A phenylalanine sits in a helical stretch of the target, an S-protein homolog from Rubus argutus, followed by an isoleucine where the chain becomes a loop. Tryptophans and other greasy side chains share this surface. The binder is a helical miniprotein of 66 residues. Nothing here is measured: structures and binding outcomes alike are computed.

Target sequence: MSQLPNRVLFLALFIALWWAPAKVTSTEPTMRSGQEINPWRWKTHVVINNGLGEGLNLTAHCKSKDHDLGTQVIADGGNYEWSFTVNFIKTTLYFCGFNWQDGGGVFDMYRADRDFIRCMQCRWVAQKDGVHGFPQDSDVNDLLYKWEKSPN

Starting binder: MTEEEMKKEFKFFYKAFELFKKDPEKYKGSAGFKRFRSMALFFYLKYKDNEEFGEKIKEMFKVLFS

In silico complex, binder last:
Amino acid sequence: MSQLPNRVLFLALFIALWWAPAKVTSTEPTMRSGQEINPWRWKTHVVINNGLGEGLNLTAHCKSKDHDLGTQVIADGGNYEWSFTVNFIKTTLYFCGFNWQDGGGVFDMYRADRDFIRCMQCRWVAQKDGVHGFPQDSDVNDLLYKWEKSPN
Amino acid sequence: MTEEEMKKEFKFFYKAFELFKKDPEKYKGSAGFKRFRSMALFFYLKYKDNEEFGEKIKEMFKVLFS
């Protein structure tokens, strides 16, 4: 009984399948129970990555109409992230003022009409040429905010 | 959420659907698109017979779930 290789193989496959696929496959948690599901309660995340390189800090001050997230200093290679539920009646908008050694600007990091369909984790990477925005499942940016003029 | 609030939300949601129609391949397969389809299903199940926006709901459902 304990020397049957099939039992070990099945357990290994079962564990691997449980581990690997279970964490990401569900984007519609449920119509199964017959209860009403309000997708507006699903969290949206915005991530700002500092990809400037050369040890350069990025200062970001992000806010919406109702929330001031304060000033953050994001180290080279670092991230800043926040989450919220989208409110289309108030037209959810988060904008950030950026400043670094050679550039800055004020840019919209989340606009509900633009971004709701694009991403639930909305990623931005600050680089020397500007702030690059990415749709959820792409490493190719679809948005770019060029820095405003130096030297500020 | 009241039905008047849902009507305002639907108008805004339909603008996002128009953006999808301009470039469907940009959005398909993403988690954001999957959430968008879930919301379209929600509107379909609750409001497809609404006199004001039911026809737009049915259009969206047909396009997004075809």

Each round mutates the best design so far and is compared with it. Residues marked as the target's belong to that chain, and all others are the binder's.

Round 1 changes E to V at position 5, in the first helix, and G to D at position 32, in the third. The starting design has no reliable placement on the target, so neither residue has known partners. Versus the start, the variant is probably the weaker binder. It has no trustworthy placement either, and the mutations cannot be judged separately.

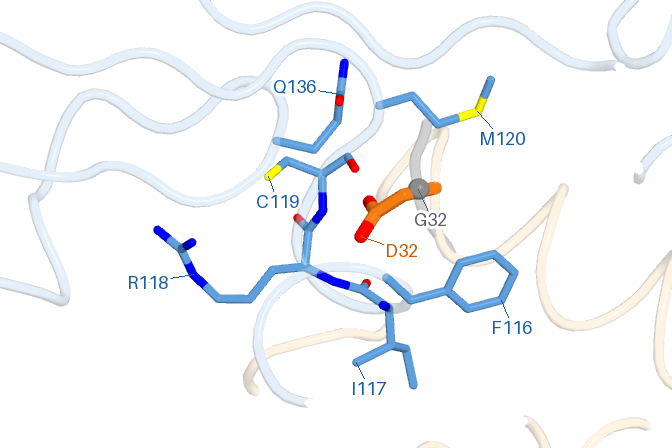
G to D at position 32 near target F116, I117 and R118, with the old side chain gray, the new one orange and target residues blue. Throughout, dashed lines are the polar contacts of just the one model drawn; the discussion ignores those that don't recur across predictions.

Round 2 tries M to L at position 39, in the third helix, again with no contacts to go on. With leucine, the binder is expected to bind about as tightly. The complex remains uncertain, so this says little about what the position prefers.

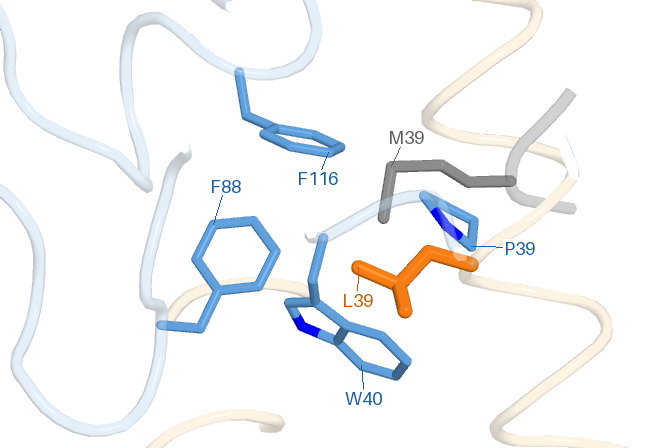
M to L at position 39, with target P39, W40, F88 and F116.

Round 3 changes S to A at position 30, in a loop, and S to A at position 38, in the third helix. Neither serine has defined partners. The variant is predicted to associate with the target far more readily, and becomes the best design so far. A credible complex appears, with A30 against target I117 and R118 and A38 against target P39. Removing hydroxyls may ease burial, and alanine also favors helices, but neither mutation can take the credit alone.

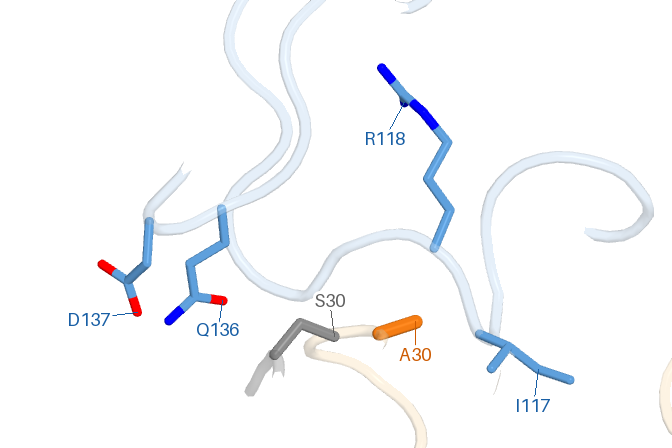
S to A at position 30, with target I117, R118 and Q136.

Round 4 makes R to Y at position 35. This third-helix arginine lies against target W42, F116 and M120, and hydrogen bonds to target T44 and the backbone of target F116. The mutant should bind far less avidly, as modelled. No dependable complex remains. A rigid ring presumably cannot copy arginine's flexible reach and polar tip.

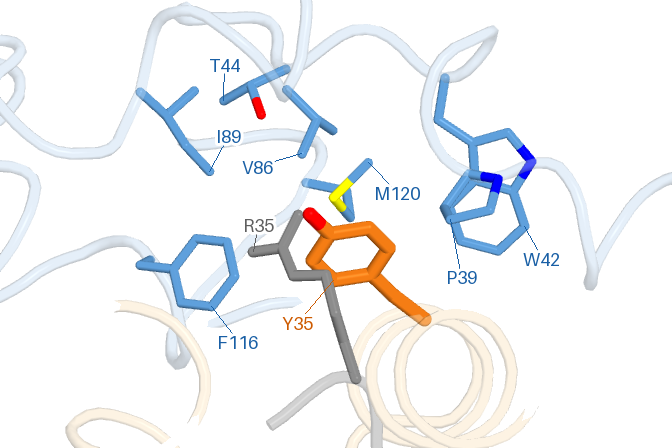
R to Y at position 35, with target W42, T44, F116 and M120.

Round 5 tests F to W at position 13, where the first helix touches target F116. With this mutation applied, predicted binding falls sharply. The tryptophan keeps that contact and adds target F88, while R35 gains target P39 and a hydrogen bond to the backbone of target C119. These gains do not explain the loss, though the larger ring may fit awkwardly.

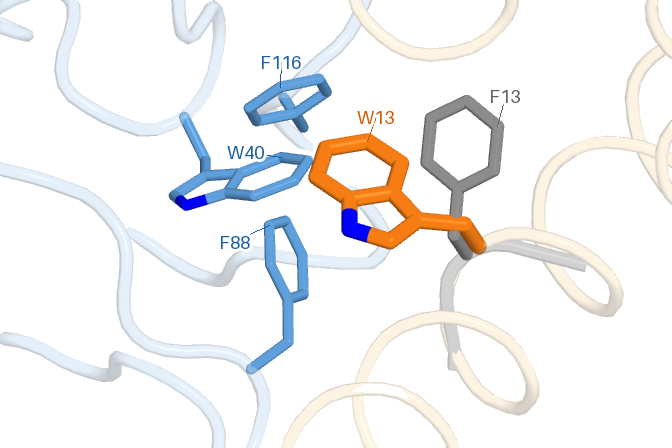
F to W at position 13, with target W40, F88 and F116.

Round 6 changes E to K at position 9. The glutamate, in the first helix, rests on target F88 and hydrogen bonds to its backbone. Versus the best design so far, the variant is probably the weaker binder. Lysine lies along target W40, F88 and I89 without that bond, and F33 and M39 pick up target I117 and F88 respectively. A longer, positive side chain may suit this greasy patch poorly.

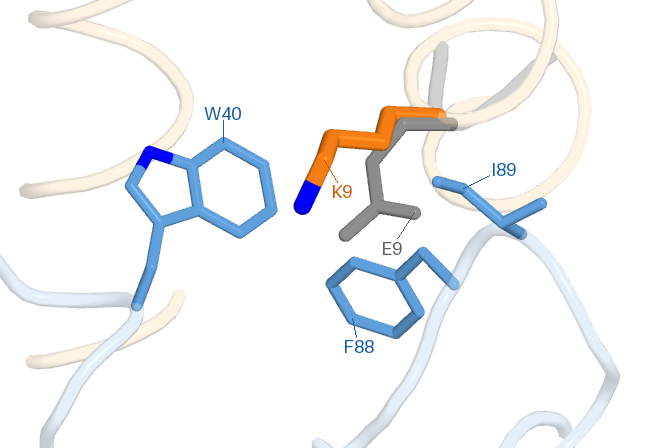
E to K at position 9, with target W40, F88 and I89.

Round 7 makes F to L at position 36, in the third helix, where the ring meets target F116 and I117. With leucine, the binder is expected to bind less tightly. L36 holds target I117 but no longer reaches target F116, although A38 gains target W42. The aromatic ring seems needed to span the two target residues.

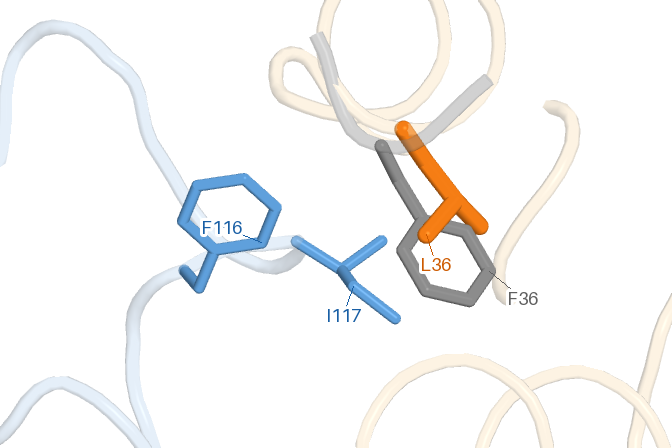
F to L at position 36, with target F116 and I117.

Round 8 tries E to Y at position 9, replacing the same glutamate that touches and hydrogen bonds to target F88. The variant is predicted to associate less readily. Tyrosine leans on target W40 and I89 instead. A31, A38 and M39 gain contacts, but F13 loses target F116, so the extra bulk may be nudging the first helix out of place.

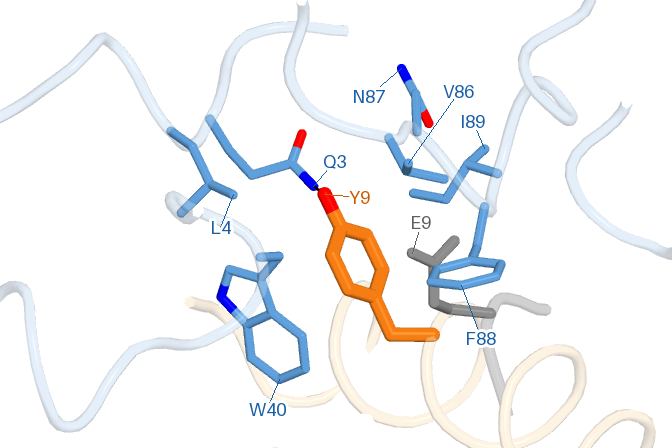
E to Y at position 9, with target W40, F88 and I89.

Round 9 changes A to N at position 16, a first-helix residue that only grazes target I117. The mutant is predicted to bind more avidly, and is carried forward. N16 sits against target F116 and I117, and K34 now meets target W42. No new hydrogen bond appears, so the benefit probably comes from filling space that alanine leaves empty.

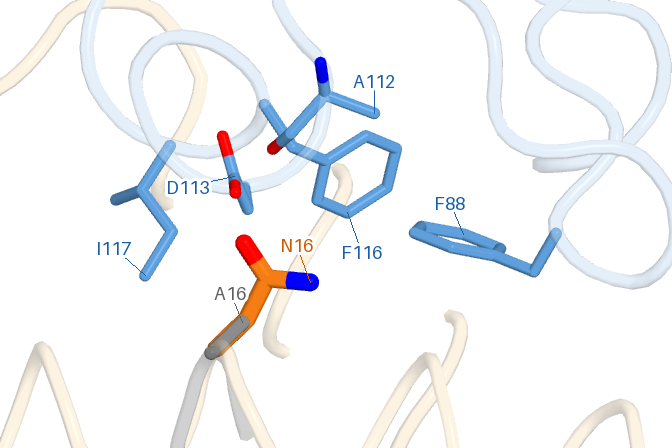
A to N at position 16, with target D113, F116 and I117.

Round 10 makes F to G at position 36, removing the ring that covers target F116 and I117. With this mutation applied, predicted binding drops steeply. The binder no longer has a reliable placement. As with leucine, less side chain fares worse, and glycine probably both leaves a cavity and loosens the helix.

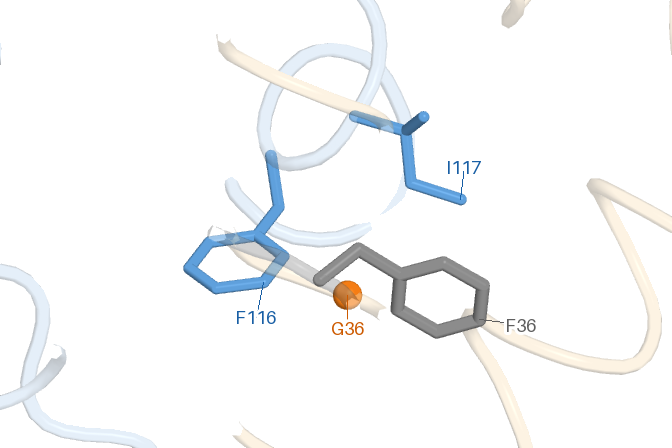
F to G at position 36, with target F116 and I117.

Round 11 tests L to K at position 41, a third-helix residue with no consistent target partner. Versus the best design so far, the variant is probably a much weaker binder. Lysine has no such partner either, yet the binder shifts. F12 and F13 leave target F88 and A30 leaves target I117, while M1, E9 and F12 find new contacts around target F88 to K90. The cause is unclear, but leucine may support the binder's own fold.

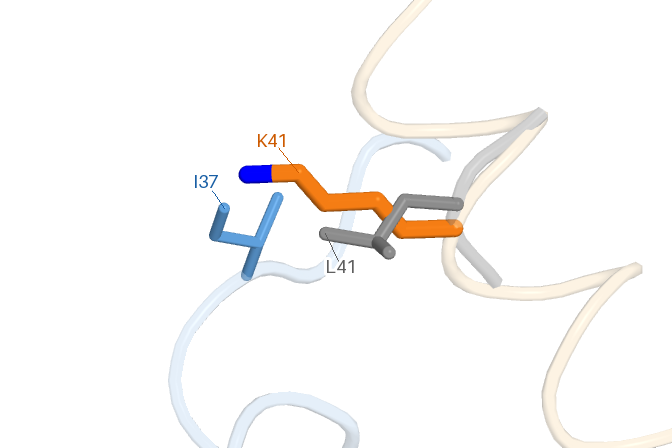
L to K at position 41, with target I37.

Round 12 changes R to K at position 35, where arginine combines nonpolar contacts with hydrogen bonds to target T44 and the target F116 backbone. With lysine, the binder is expected to bind far less tightly. K35 still touches target W42, F116 and M120, but the hydrogen bonds vanish and the binder moves. Together with the tyrosine result, this points to the guanidinium group as the anchor, since positive charge alone is not enough.

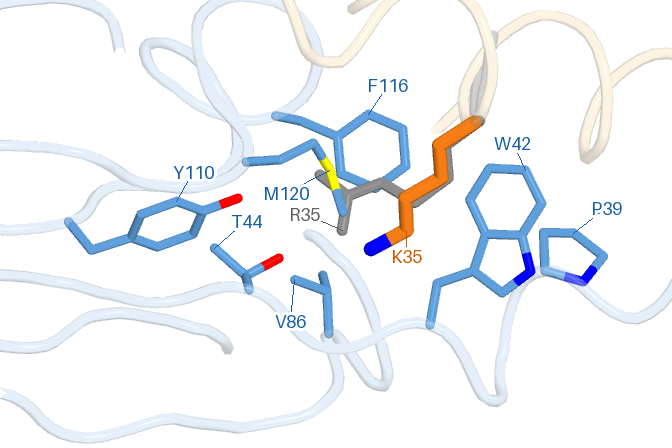
R to K at position 35, with target W42, T44, F116 and M120.

Round 13 makes K to P at position 34, early in the third helix, where lysine lies against target W42. The variant is predicted to associate more readily, and becomes the best design so far. Proline only brushes target W42, while E9 gains a hydrogen bond to target W40. Proline is often tolerated in a helix's first turn, and may stiffen the backbone just ahead of R35.

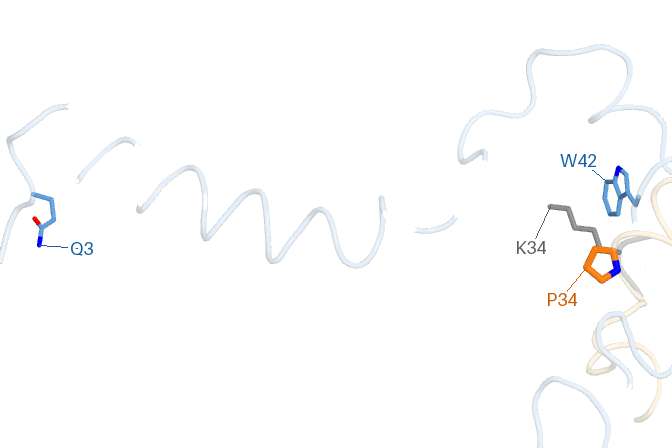
K to P at position 34, with target Q3 and W42.

Round 14 tries A to T at position 30, the loop residue nestled against target I117 and R118. The mutant should bind far less avidly, according to the prediction. Threonine keeps target R118 but trades its packing on target I117 for a hydrogen bond to that residue's backbone. A31 slides from target C119 to target M120. The spot seems to favor a small nonpolar group, and the new bond does not compensate.

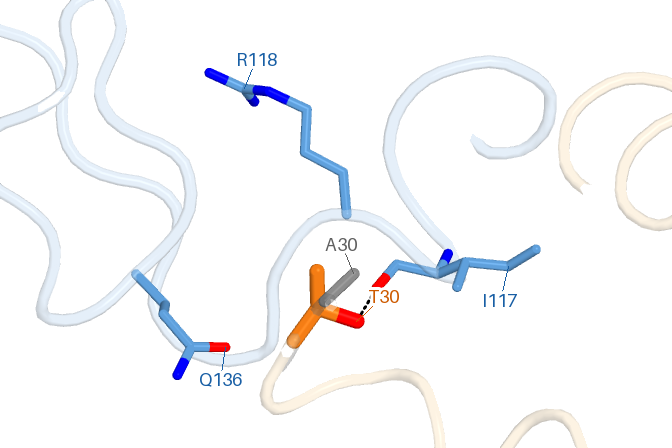
A to T at position 30, with target I117, R118 and Q136.

Round 15 changes A to S at position 31, in the same loop, where alanine touches target C119 and Q136. With this mutation applied, predicted binding stays roughly flat. Serine rests on target M120 and hydrogen bonds to its backbone, while E5 loses target I89. Gains and losses apparently cancel, and alanine stays.

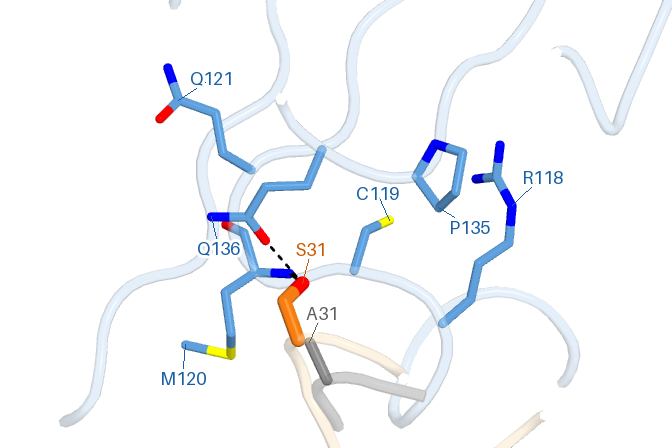
A to S at position 31, with target C119, M120 and Q136.

Round 16 combines N to V at position 16 with F to M at position 20, both in the first helix. N16 contacts target F116 and I117, and F20 skims target I117. Versus the best design so far, the variant is probably the weaker binder. Both new residues meet target I117, but position 16 loses target F116. E9 bonds to the backbone of target F88, while A31 loses target C119 and M39 loses target F88. Weaker coverage of the target's aromatic rings may matter, though neither mutation is isolated.

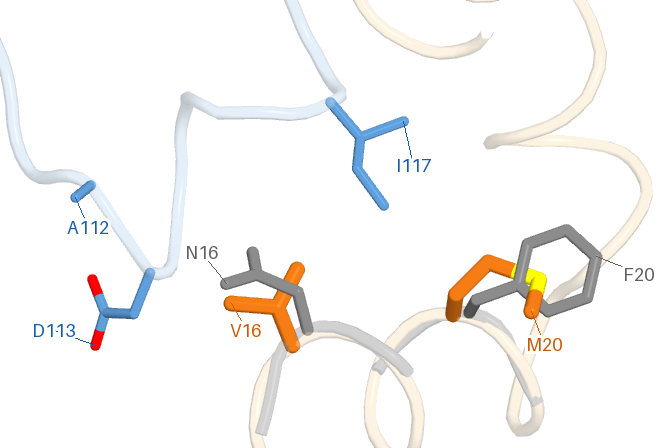
N to V at position 16 and F to M at position 20, with target A112, D113 and I117.

Round 17 makes E to G at position 9. The glutamate now touches target W40, F88 and I89 and hydrogen bonds to target W40. With glycine, the binder is expected to bind about as tightly, so E9 stays. G9 scarcely reaches target F88, and F13 loses it, but F12 gains target F116 and R35 gains target P39. Glutamate's contacts look dispensable here, suggesting that lysine and tyrosine suffer more from what they add than from what they remove.

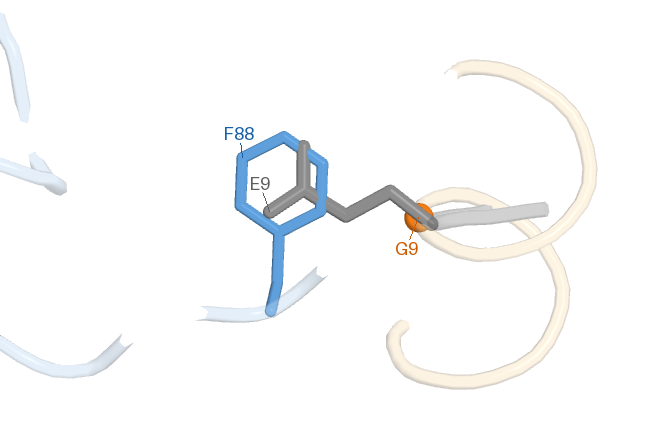
E to G at position 9, with target F88.

Round 18 tests K to E at position 22, a first-helix residue with no lasting target contact. The variant is predicted to associate about as readily, and is not kept. Glutamate also stays clear of the target, and K8 loses target I89. The position probably faces solvent, where either charge is acceptable.

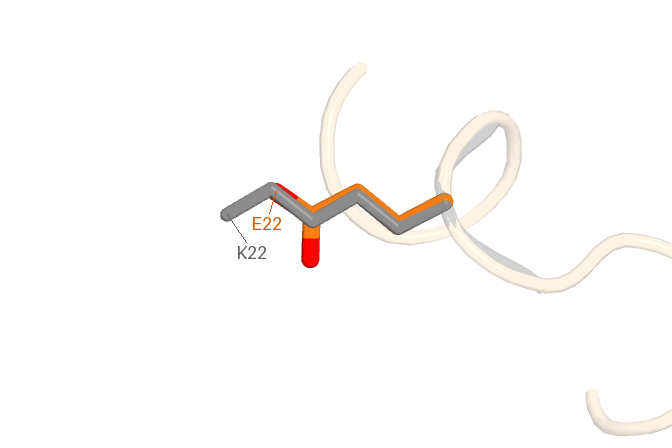
K to E at position 22, with no target residue close enough to draw.

Round 19 pairs R to K at position 35 with F to L at position 36. Both original residues lie on target F116, with the arginine also bonding to its backbone and to target T44, and the phenylalanine also covering target I117. The mutant is predicted to bind far less avidly. No credible complex remains, consistent with the loss predicted for each mutation alone.

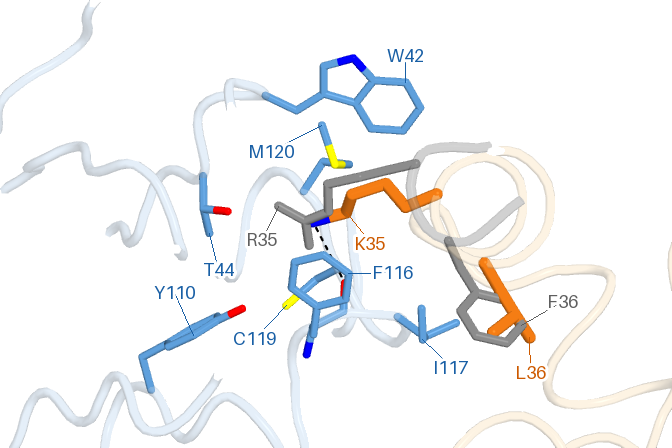
R to K at position 35 and F to L at position 36, with target W42, T44, F116 and I117.

The best design overall comes from round 13 and carries S to A at positions 30 and 38, A to N at position 16, and K to P at position 34. It is predicted to bind far better than the start, with a confidently modelled interface.

Final binder: MTEEEMKKEFKFFYKNFELFKKDPEKYKGAAGFPRFRAMALFFYLKYKDNEEFGEKIKEMFKVLFS

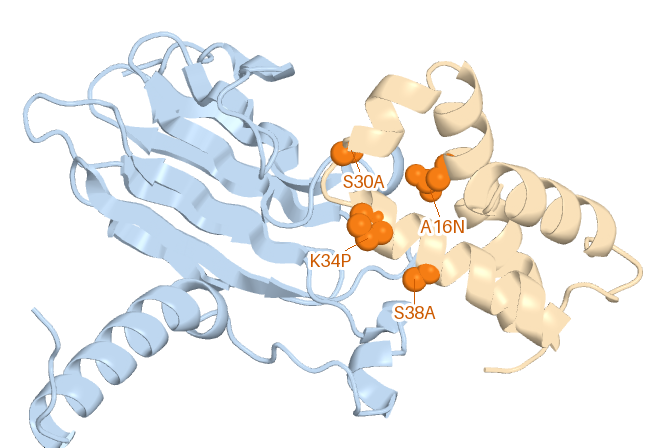
The whole final complex, with the target pale blue, the binder pale orange and side chains that differ from the start as orange spheres.

The predictions favor a binder that surrounds target F116 and I117. They favor arginine at position 35, lying along target W42, F116 and M120 and hydrogen bonding to target T44 and the target F116 backbone. Beside it, they prefer phenylalanine at 36, phenylalanine over tryptophan at 13, and asparagine over alanine at 16. Small alanines suit positions 30 and 38, although they were introduced only as a pair, and proline suits 34.

The modelled interface also includes a backbone hydrogen bond from G32 to target I117, F12 against target F88 and I89, and M39, F42 and F43 against target W40, though these rounds do not establish what each is worth. Position 31 accepts alanine or serine, and 22 accepts either charge. The changes to avoid are lysine or tyrosine at 9 and 35, a smaller side chain at 36, threonine at 30, and lysine at 41, even though that position makes no steady contact with the target.